# Mutating a minibinder against a DUF1540 domain-containing protein

The binder covers a polar surface on a DUF1540 domain-containing protein, where loops and short helical segments present acidic side chains, a tyrosine, a histidine and exposed backbone. The starting design, a 78-residue helical minibinder, meets this surface mainly through its first helix. All structures and binding effects here are computed rather than measured, and may be mistaken.

Target sequence: MTKLDCNVTSCLHNSDNYCCKSAIIVEGSQAKDSYDTCCGSFDENKDGSFRNLFKTPESRLEVDCEAVNCVYNEDRHCSAEHIGIAGDGASTAEHTECSTFKTR

Starting binder sequence: SSLFEDILGRIVRRVYKSLRDDPSLSRYSYEEFEKLVDRLADKIFEDYDLSEEEKEVLRELAKEQTKSEFEEFKKKHQ

Modelled complex:
């Protein structure tokens, strides 16, 4: 499991820069840098709801990852101890990125 | 997914990131935006051994898949 910080506060699953999902997928099978990646689990919070208000946020979750060129990618799973998901003001998954991506 | 689909995804993500990071692109015409997509695609194509036909298909698909995002981006930055 991987520790996650996520600054994408427009995501339905974001709570205090944690993710309330137990697993996410990072997309970007051909990625050469962070810009080529995104959080495929992003879901826009269009009405500003606080659906996560009563959920216990998890600091660690499973991260599946299509970005096989990342040094942390082990068989499409992230082995990094800590990752960041970035994309302030995102309205779609493609506005987000894995800021921890590092090419081999 | 196929290598072709994966390259398309990479182009599309780069287009979205460019719009996210440069509000001045809201002043682009659609023709100017198409040229931006072509330039971003052409840079990515340097990493692959693609035929000119494959490149042209990818350019057209990338424009098609990013058109509505460009339209929303322009509305947001009126």
């Amino acid at each position: 499991m991987t520790k996650l910080d996520c600054n994408v506060t427009s995501c339905l699953h974001n709570s205090d820069n944690y993710c309330c999902k137990s697993a996410i997928i990072v997309e970007g099978s051909q990625a050469k840098d962070s810009y080529d990646t995104c959080c495929g689990s992003f879901d826009e919070n269009k009405d500003g709801s606080f659906r996560n208000l009563f959920k216990t946020p998890e600091s660690r979750l499973e991260v599946d990852c299509e970005a096989v060129n990342c040094v942390y990618n082990e068989d499409r799973h992230c082995s990094a101890e800590h990752i960041g998901i970035a994309g302030d003001g995102a309205s779609t998954a493609e506005h987000t990125e894995c800021s921890t991506f590092k090419t081999r | 997914s196929s290598l072709f689909e994966d390259i398309l995804g990479r182009i599309v993500r780069r287009v979205y990131k460019s719009l996210r990071d440069d509000p001045s692109l809201s002043r682009y015409s659609y023709e100017e935006f198409e040229k931006l997509v072509d330039r971003l695609a052409d840079k990515i194509f340097e990493d692959y051994d693609l035929s000119e036909e494959e490149k042209e298909v990818l350019r057209e698909l990338a424009k098609e898949q990013t058109k509505s995002e460009f339209e929303e981006f322009k509305k947001k930055h009126q």

Each trial mutates the binder and is compared with the parent sequence, meaning the best design up to that point.

## Trial 1: R to M at position 10, K to S at position 17

When you put these mutations into the binder, predicted affinity falls sharply. In the parent, helix 1 residue R10 forms a salt bridge with target D36 and lies against Q30 and K32. Its helix neighbour K17 hydrogen-bonds to the target backbone at Y35, T37, E94 and T96. The variant cannot be placed reliably, plausibly because neither replacement is charged and serine is too short to reach that backbone.

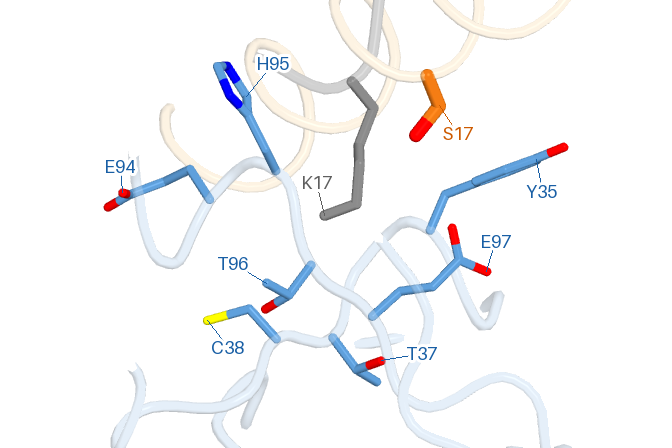
K to S at position 17 near target Y35, T37, E94 and T96, with the old side chain gray, the new one orange and target residues blue. The close-ups each come from a single predicted structure, whose polar contacts are dashed; the discussion ignores those that don't recur across predictions.

## Trial 2: R to S at position 10, R to L at position 20

Predicted engagement of the target by this variant wanes steeply. Binder R20, further along helix 1, normally pairs with target E97, rests on H95 and hydrogen-bonds to its backbone. Leucine can make neither polar interaction, and serine cannot replace the salt bridge from R10. No dependable binding mode emerges, and either loss could be responsible.

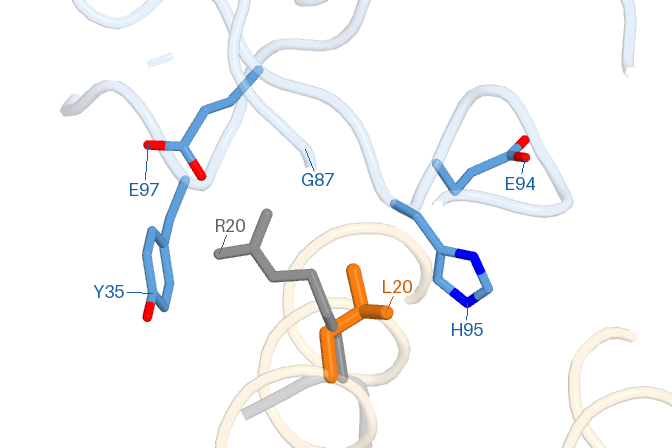
R to L at position 20, overlaid on the parent pose near target H95 and E97.

## Trial 3: R to H at position 14, Y to K at position 16

Introduced into the parent sequence, these helix 1 mutations produce a large loss in predicted binding. Binder R14 forms salt bridges with target D33 and D36 and leans on Y35, while binder Y16 covers target T92, E94 and H95. Histidine is shorter than arginine and mostly neutral, and lysine lacks a flat ring, which may explain why the variant's placement is uncertain.

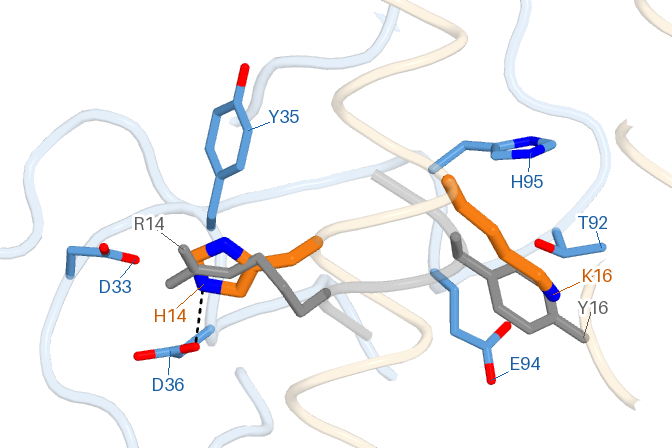
R to H at position 14 and Y to K at position 16, with target D33, D36, E94 and H95.

## Trial 4: Y to F at position 16, E to M at position 69

With this pair in the binder, predicted affinity falls. Binder F16 still touches target H95 but no longer T92 or E94. On helix 4, M69 gives up the hydrogen bond from E69 to H95. Elsewhere, binder K17 gains a salt bridge with target E97, but binder D6 loses target S29 and Q30, and R10 also leaves Q30. The tyrosine hydroxyl, the glutamate or both may help seat the binder.

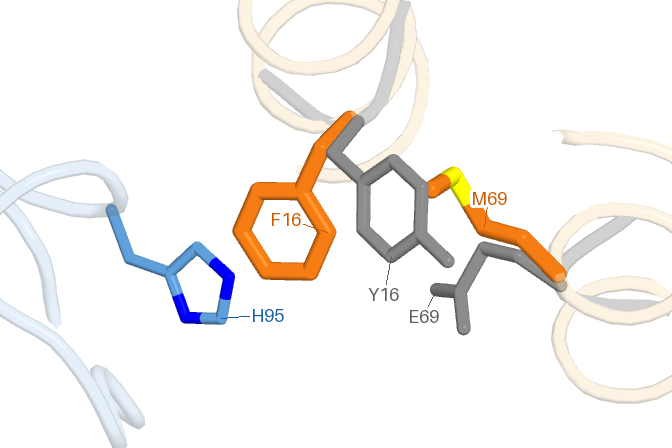
Y to F at position 16 and E to M at position 69 near target H95, with the parent overlaid on the new pose.

## Trial 5: R to P at position 10, K to M at position 17

Modelled engagement weakens greatly, leaving no credible arrangement of the complex. Methionine approaches the length of binder K17 but lacks the amine that bonds to the target backbone. Proline removes the charge facing target D36 and probably distorts helix 1 as well.

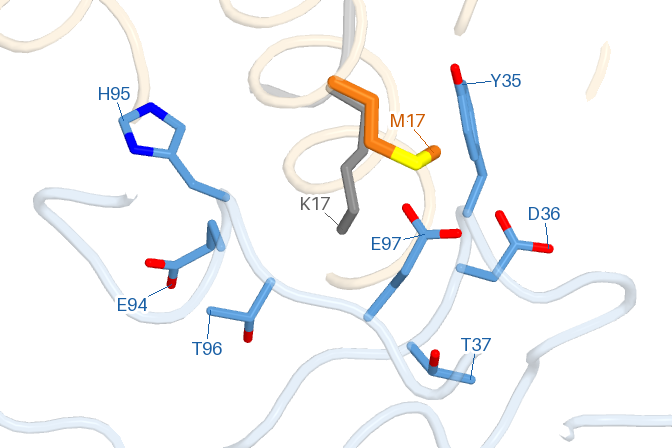
K to M at position 17, overlaid on the parent pose near target Y35, T37, E94 and T96.

## Trial 6: S to V at position 18, S to G at position 26

In the parent sequence, these mutations produce a large gain in predicted binding, and both are carried forward. Neither position 18 in helix 1 nor position 26 in helix 2 touches the target consistently, before or after, so contacts do not explain the gain. Valine might improve the binder's internal packing, or glycine might ease a local backbone turn.

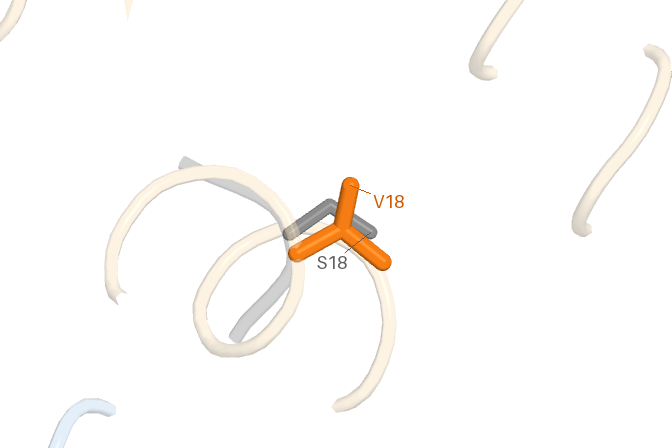
S to V at position 18, with no target residue close enough to draw.

## Trial 7: R to Q at position 14, R to N at position 20

When you make these substitutions, predicted affinity drops steeply and the binder's position becomes uncertain. Both amides can still donate hydrogen bonds, but neither can form the arginines' salt bridges, from position 14 to target D33 and D36 or from position 20 to E97. Polarity without charge and reach appears insufficient at one or both sites.

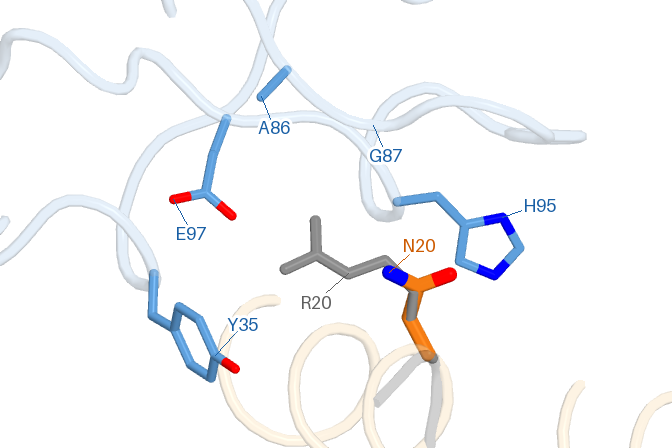
R to N at position 20, overlaid on the parent pose near target H95 and E97.

## Trial 8: R to W at position 10, Y to H at position 16

This variant's computed engagement of the target wanes dramatically, with no reliable docking. Tryptophan puts a bulky, neutral ring where binder R10 paired with target D36. Histidine keeps a ring at position 16 but probably covers less of target T92, E94 and H95.

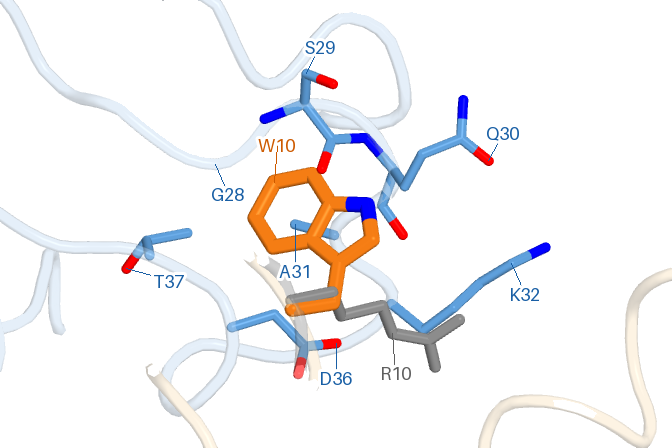
R to W at position 10, overlaid on the parent pose near target Q30, K32 and D36.

## Trial 9: Y to W at position 16, D to T at position 47

Added to the parent sequence, this pair produces a severe loss in predicted binding and no trustworthy complex. Binder D47, on helix 3, only grazes target K32. Suspicion therefore falls more on tryptophan, which may fit poorly where tyrosine lay against target T92, E94 and H95, though the effects are not separated.

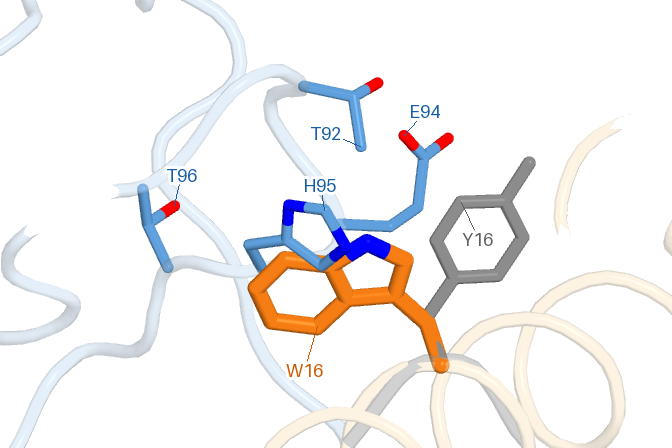
Y to W at position 16, overlaid on the parent pose near target T92, E94 and H95.

## Trial 10: E to K at position 72, F to L at position 73

When you put these helix 4 mutations into the binder, predicted affinity roughly holds. Neither position has a lasting target contact in either design, which may be why a charge reversal and a smaller hydrophobic residue are tolerated. Binder Y16 loses its packing on target H95 without evident cost. The parent is retained.

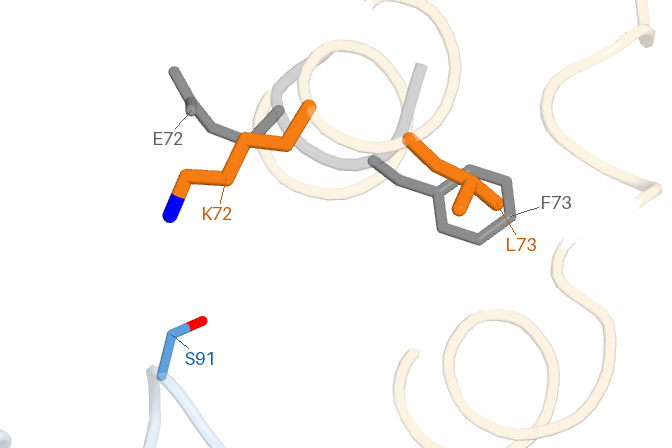
E to K at position 72 and F to L at position 73, with target S91.

## Trial 11: K to E at position 17, D to E at position 47

Predicted engagement collapses for this variant, whose placement is unresolved. The change at position 47 keeps the charge of a residue that scarcely meets the target. The likelier cause is position 17, where glutamate cannot donate the lysine's hydrogen bonds to backbone carbonyls and brings negative charge toward target E94 and E97.

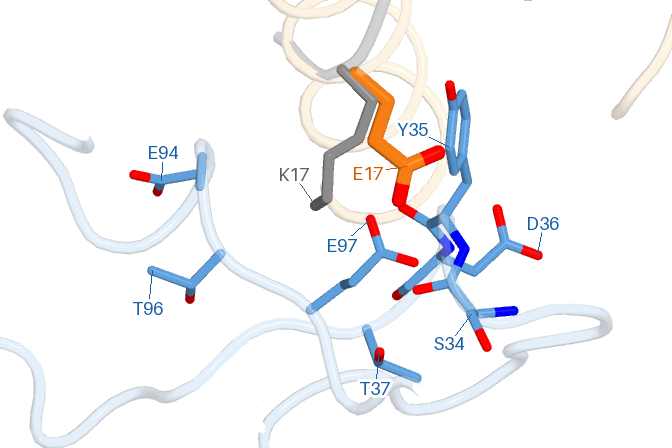
K to E at position 17, overlaid on the parent pose near target Y35, E94 and E97.

## Trial 12: D to E at position 6, E to D at position 69

Introduced into the parent sequence, these mutations produce a large loss in modelled binding. The longer E6, on helix 1, loses the hydrogen bond to target S29 and the packing on Q30. The shorter D69 no longer bonds to target H95. Both keep their charge, so length seems to matter.

The rest of the interface shifts too. Binder R10 leaves target Q30 and K32, binder R13 loses a hydrogen bond to the D36 backbone, and binder D21 approaches the like-charged target E97. New contacts from binder K17 to E97 and binder V18 to Y35 evidently do not compensate.

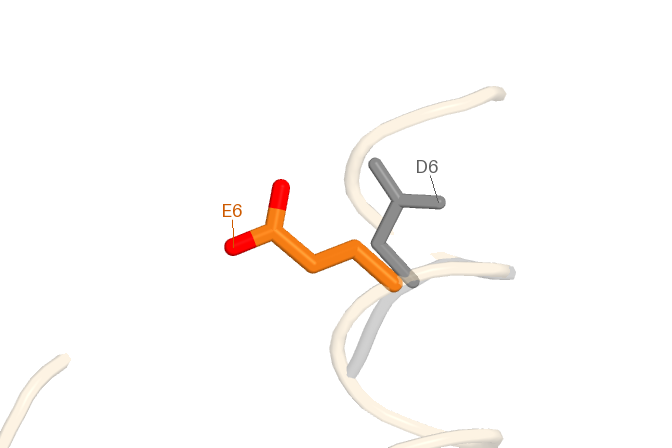
D to E at position 6, with the parent overlaid on the new pose and no target residue close enough to draw.

## Trial 13: R to K at position 13, Y to R at position 48

With these substitutions, expected affinity falls a long way and no convincing pose remains. In the parent, R13 on helix 1 lies against target T37 and C38 and bonds to the D36 backbone, while binder loop residue Y48 packs against and hydrogen-bonds to target Q30. Lysine keeps the charge but lacks arginine's flat guanidinium group, and arginine may be a poor substitute for the tyrosine ring.

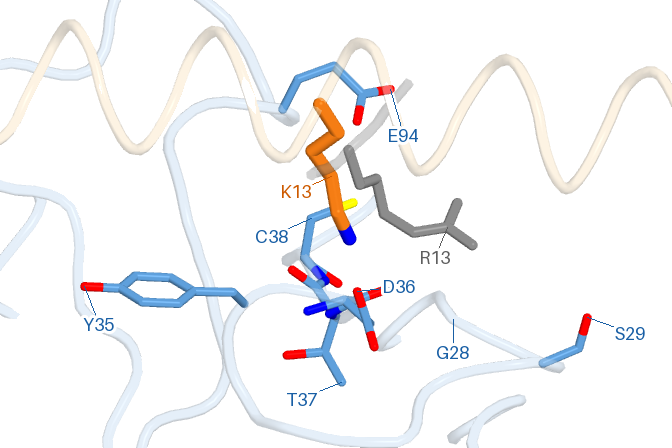
R to K at position 13 near target D36, T37 and C38.

## Trial 14: G to A at position 9, E to I at position 72

Predicted engagement of the target intensifies greatly, and both mutations join the parent sequence. Neither residue holds a target contact before or after. However, binder R13 trades its bond to the target D36 backbone for packing and a salt bridge with E27, and binder K17 adds packing on target T96. Alanine favors helices more than glycine does and may steady helix 1, although I72 on helix 4 could also contribute.

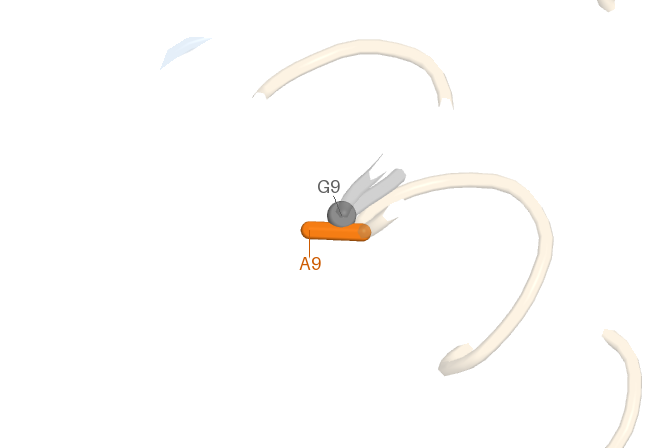
G to A at position 9, with no target residue close enough to draw.

## Trial 15: R to E at position 39, L to I at position 40

Placed in the parent sequence, these helix 3 mutations produce essentially no net change in predicted binding. Old and new side chains alike make no persistent target contact, so the charge reversal and altered branching probably have little bearing on the interface. Neither is kept.

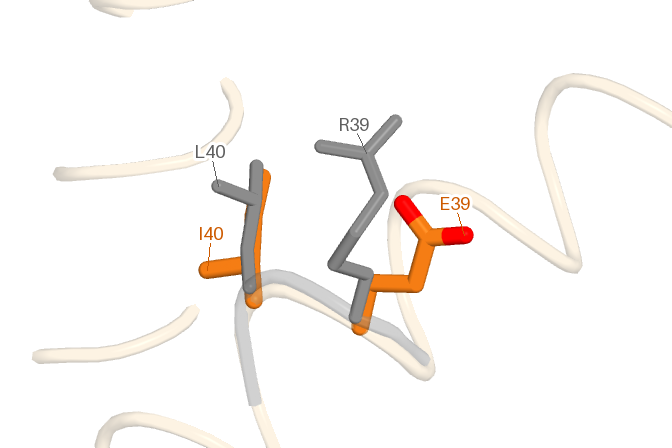
R to E at position 39 and L to I at position 40, with no target residue close enough to draw.

## Trial 16: K to R at position 17, D to E at position 21

When you put this pair into helix 1, predicted affinity plunges and the complex cannot be modelled with confidence. Both charges are preserved, but both side chains grow. Arginine may not fit the backbone site that holds the lysine amine, and glutamate may misalign the hydrogen bond from binder D21 to target Y35.

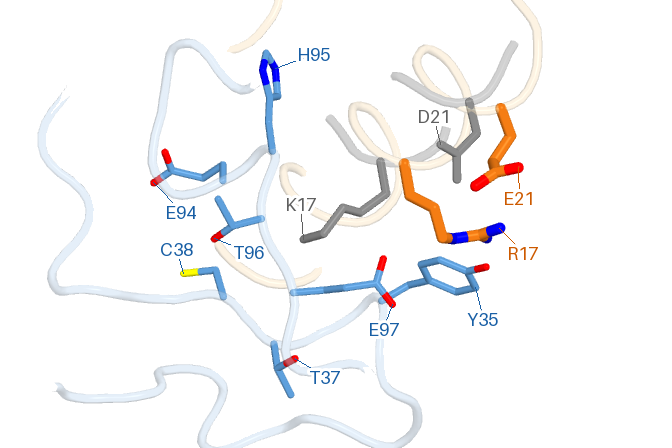
K to R at position 17 and D to E at position 21, with target Y35, T37, E94 and T96.

## The final design

The best design comes from trial 14 and carries G to A at position 9, S to V at position 18, S to G at position 26 and E to I at position 72. It is predicted to bind far better than the starting design, with a confidently modelled interface.

Final binder sequence: SSLFEDILARIVRRVYKVLRDDPSLGRYSYEEFEKLVDRLADKIFEDYDLSEEEKEVLRELAKEQTKSEFEIFKKKHQ

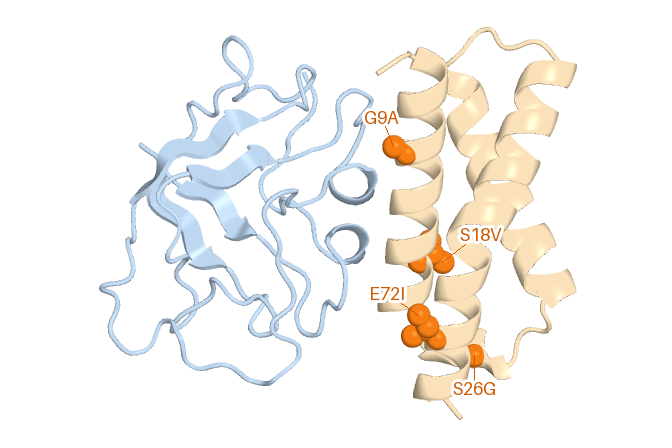
The final complex, with the target pale blue, the binder pale orange and side chains that differ from the start as orange spheres.

## What the target wants from a binder

The predictions favor a helix that presents long, positively charged side chains: binder R10 and R14 toward target D36 and D33, R13 toward E27, and R20 toward E97. At position 17 they favor lysine, whose amine bonds to the target backbone at Y35, T37, E94 and T96.

Around these, the models favor tyrosine at position 16 against target T92, E94 and H95, and at position 48 against Q30, which binder L3 also touches. Acidic residues of the original length supply hydrogen bonds from binder D6 to target S29, D21 to Y35 and E69 to H95.

Because mutations come in pairs, these individual preferences remain inferences. The predictions argue against neutralizing or reversing the interface charges, and against even conservative changes in the size of contacting side chains. Both predicted gains arise at positions without steady target contact, which favors preserving the binding face while varying the scaffold that supports it.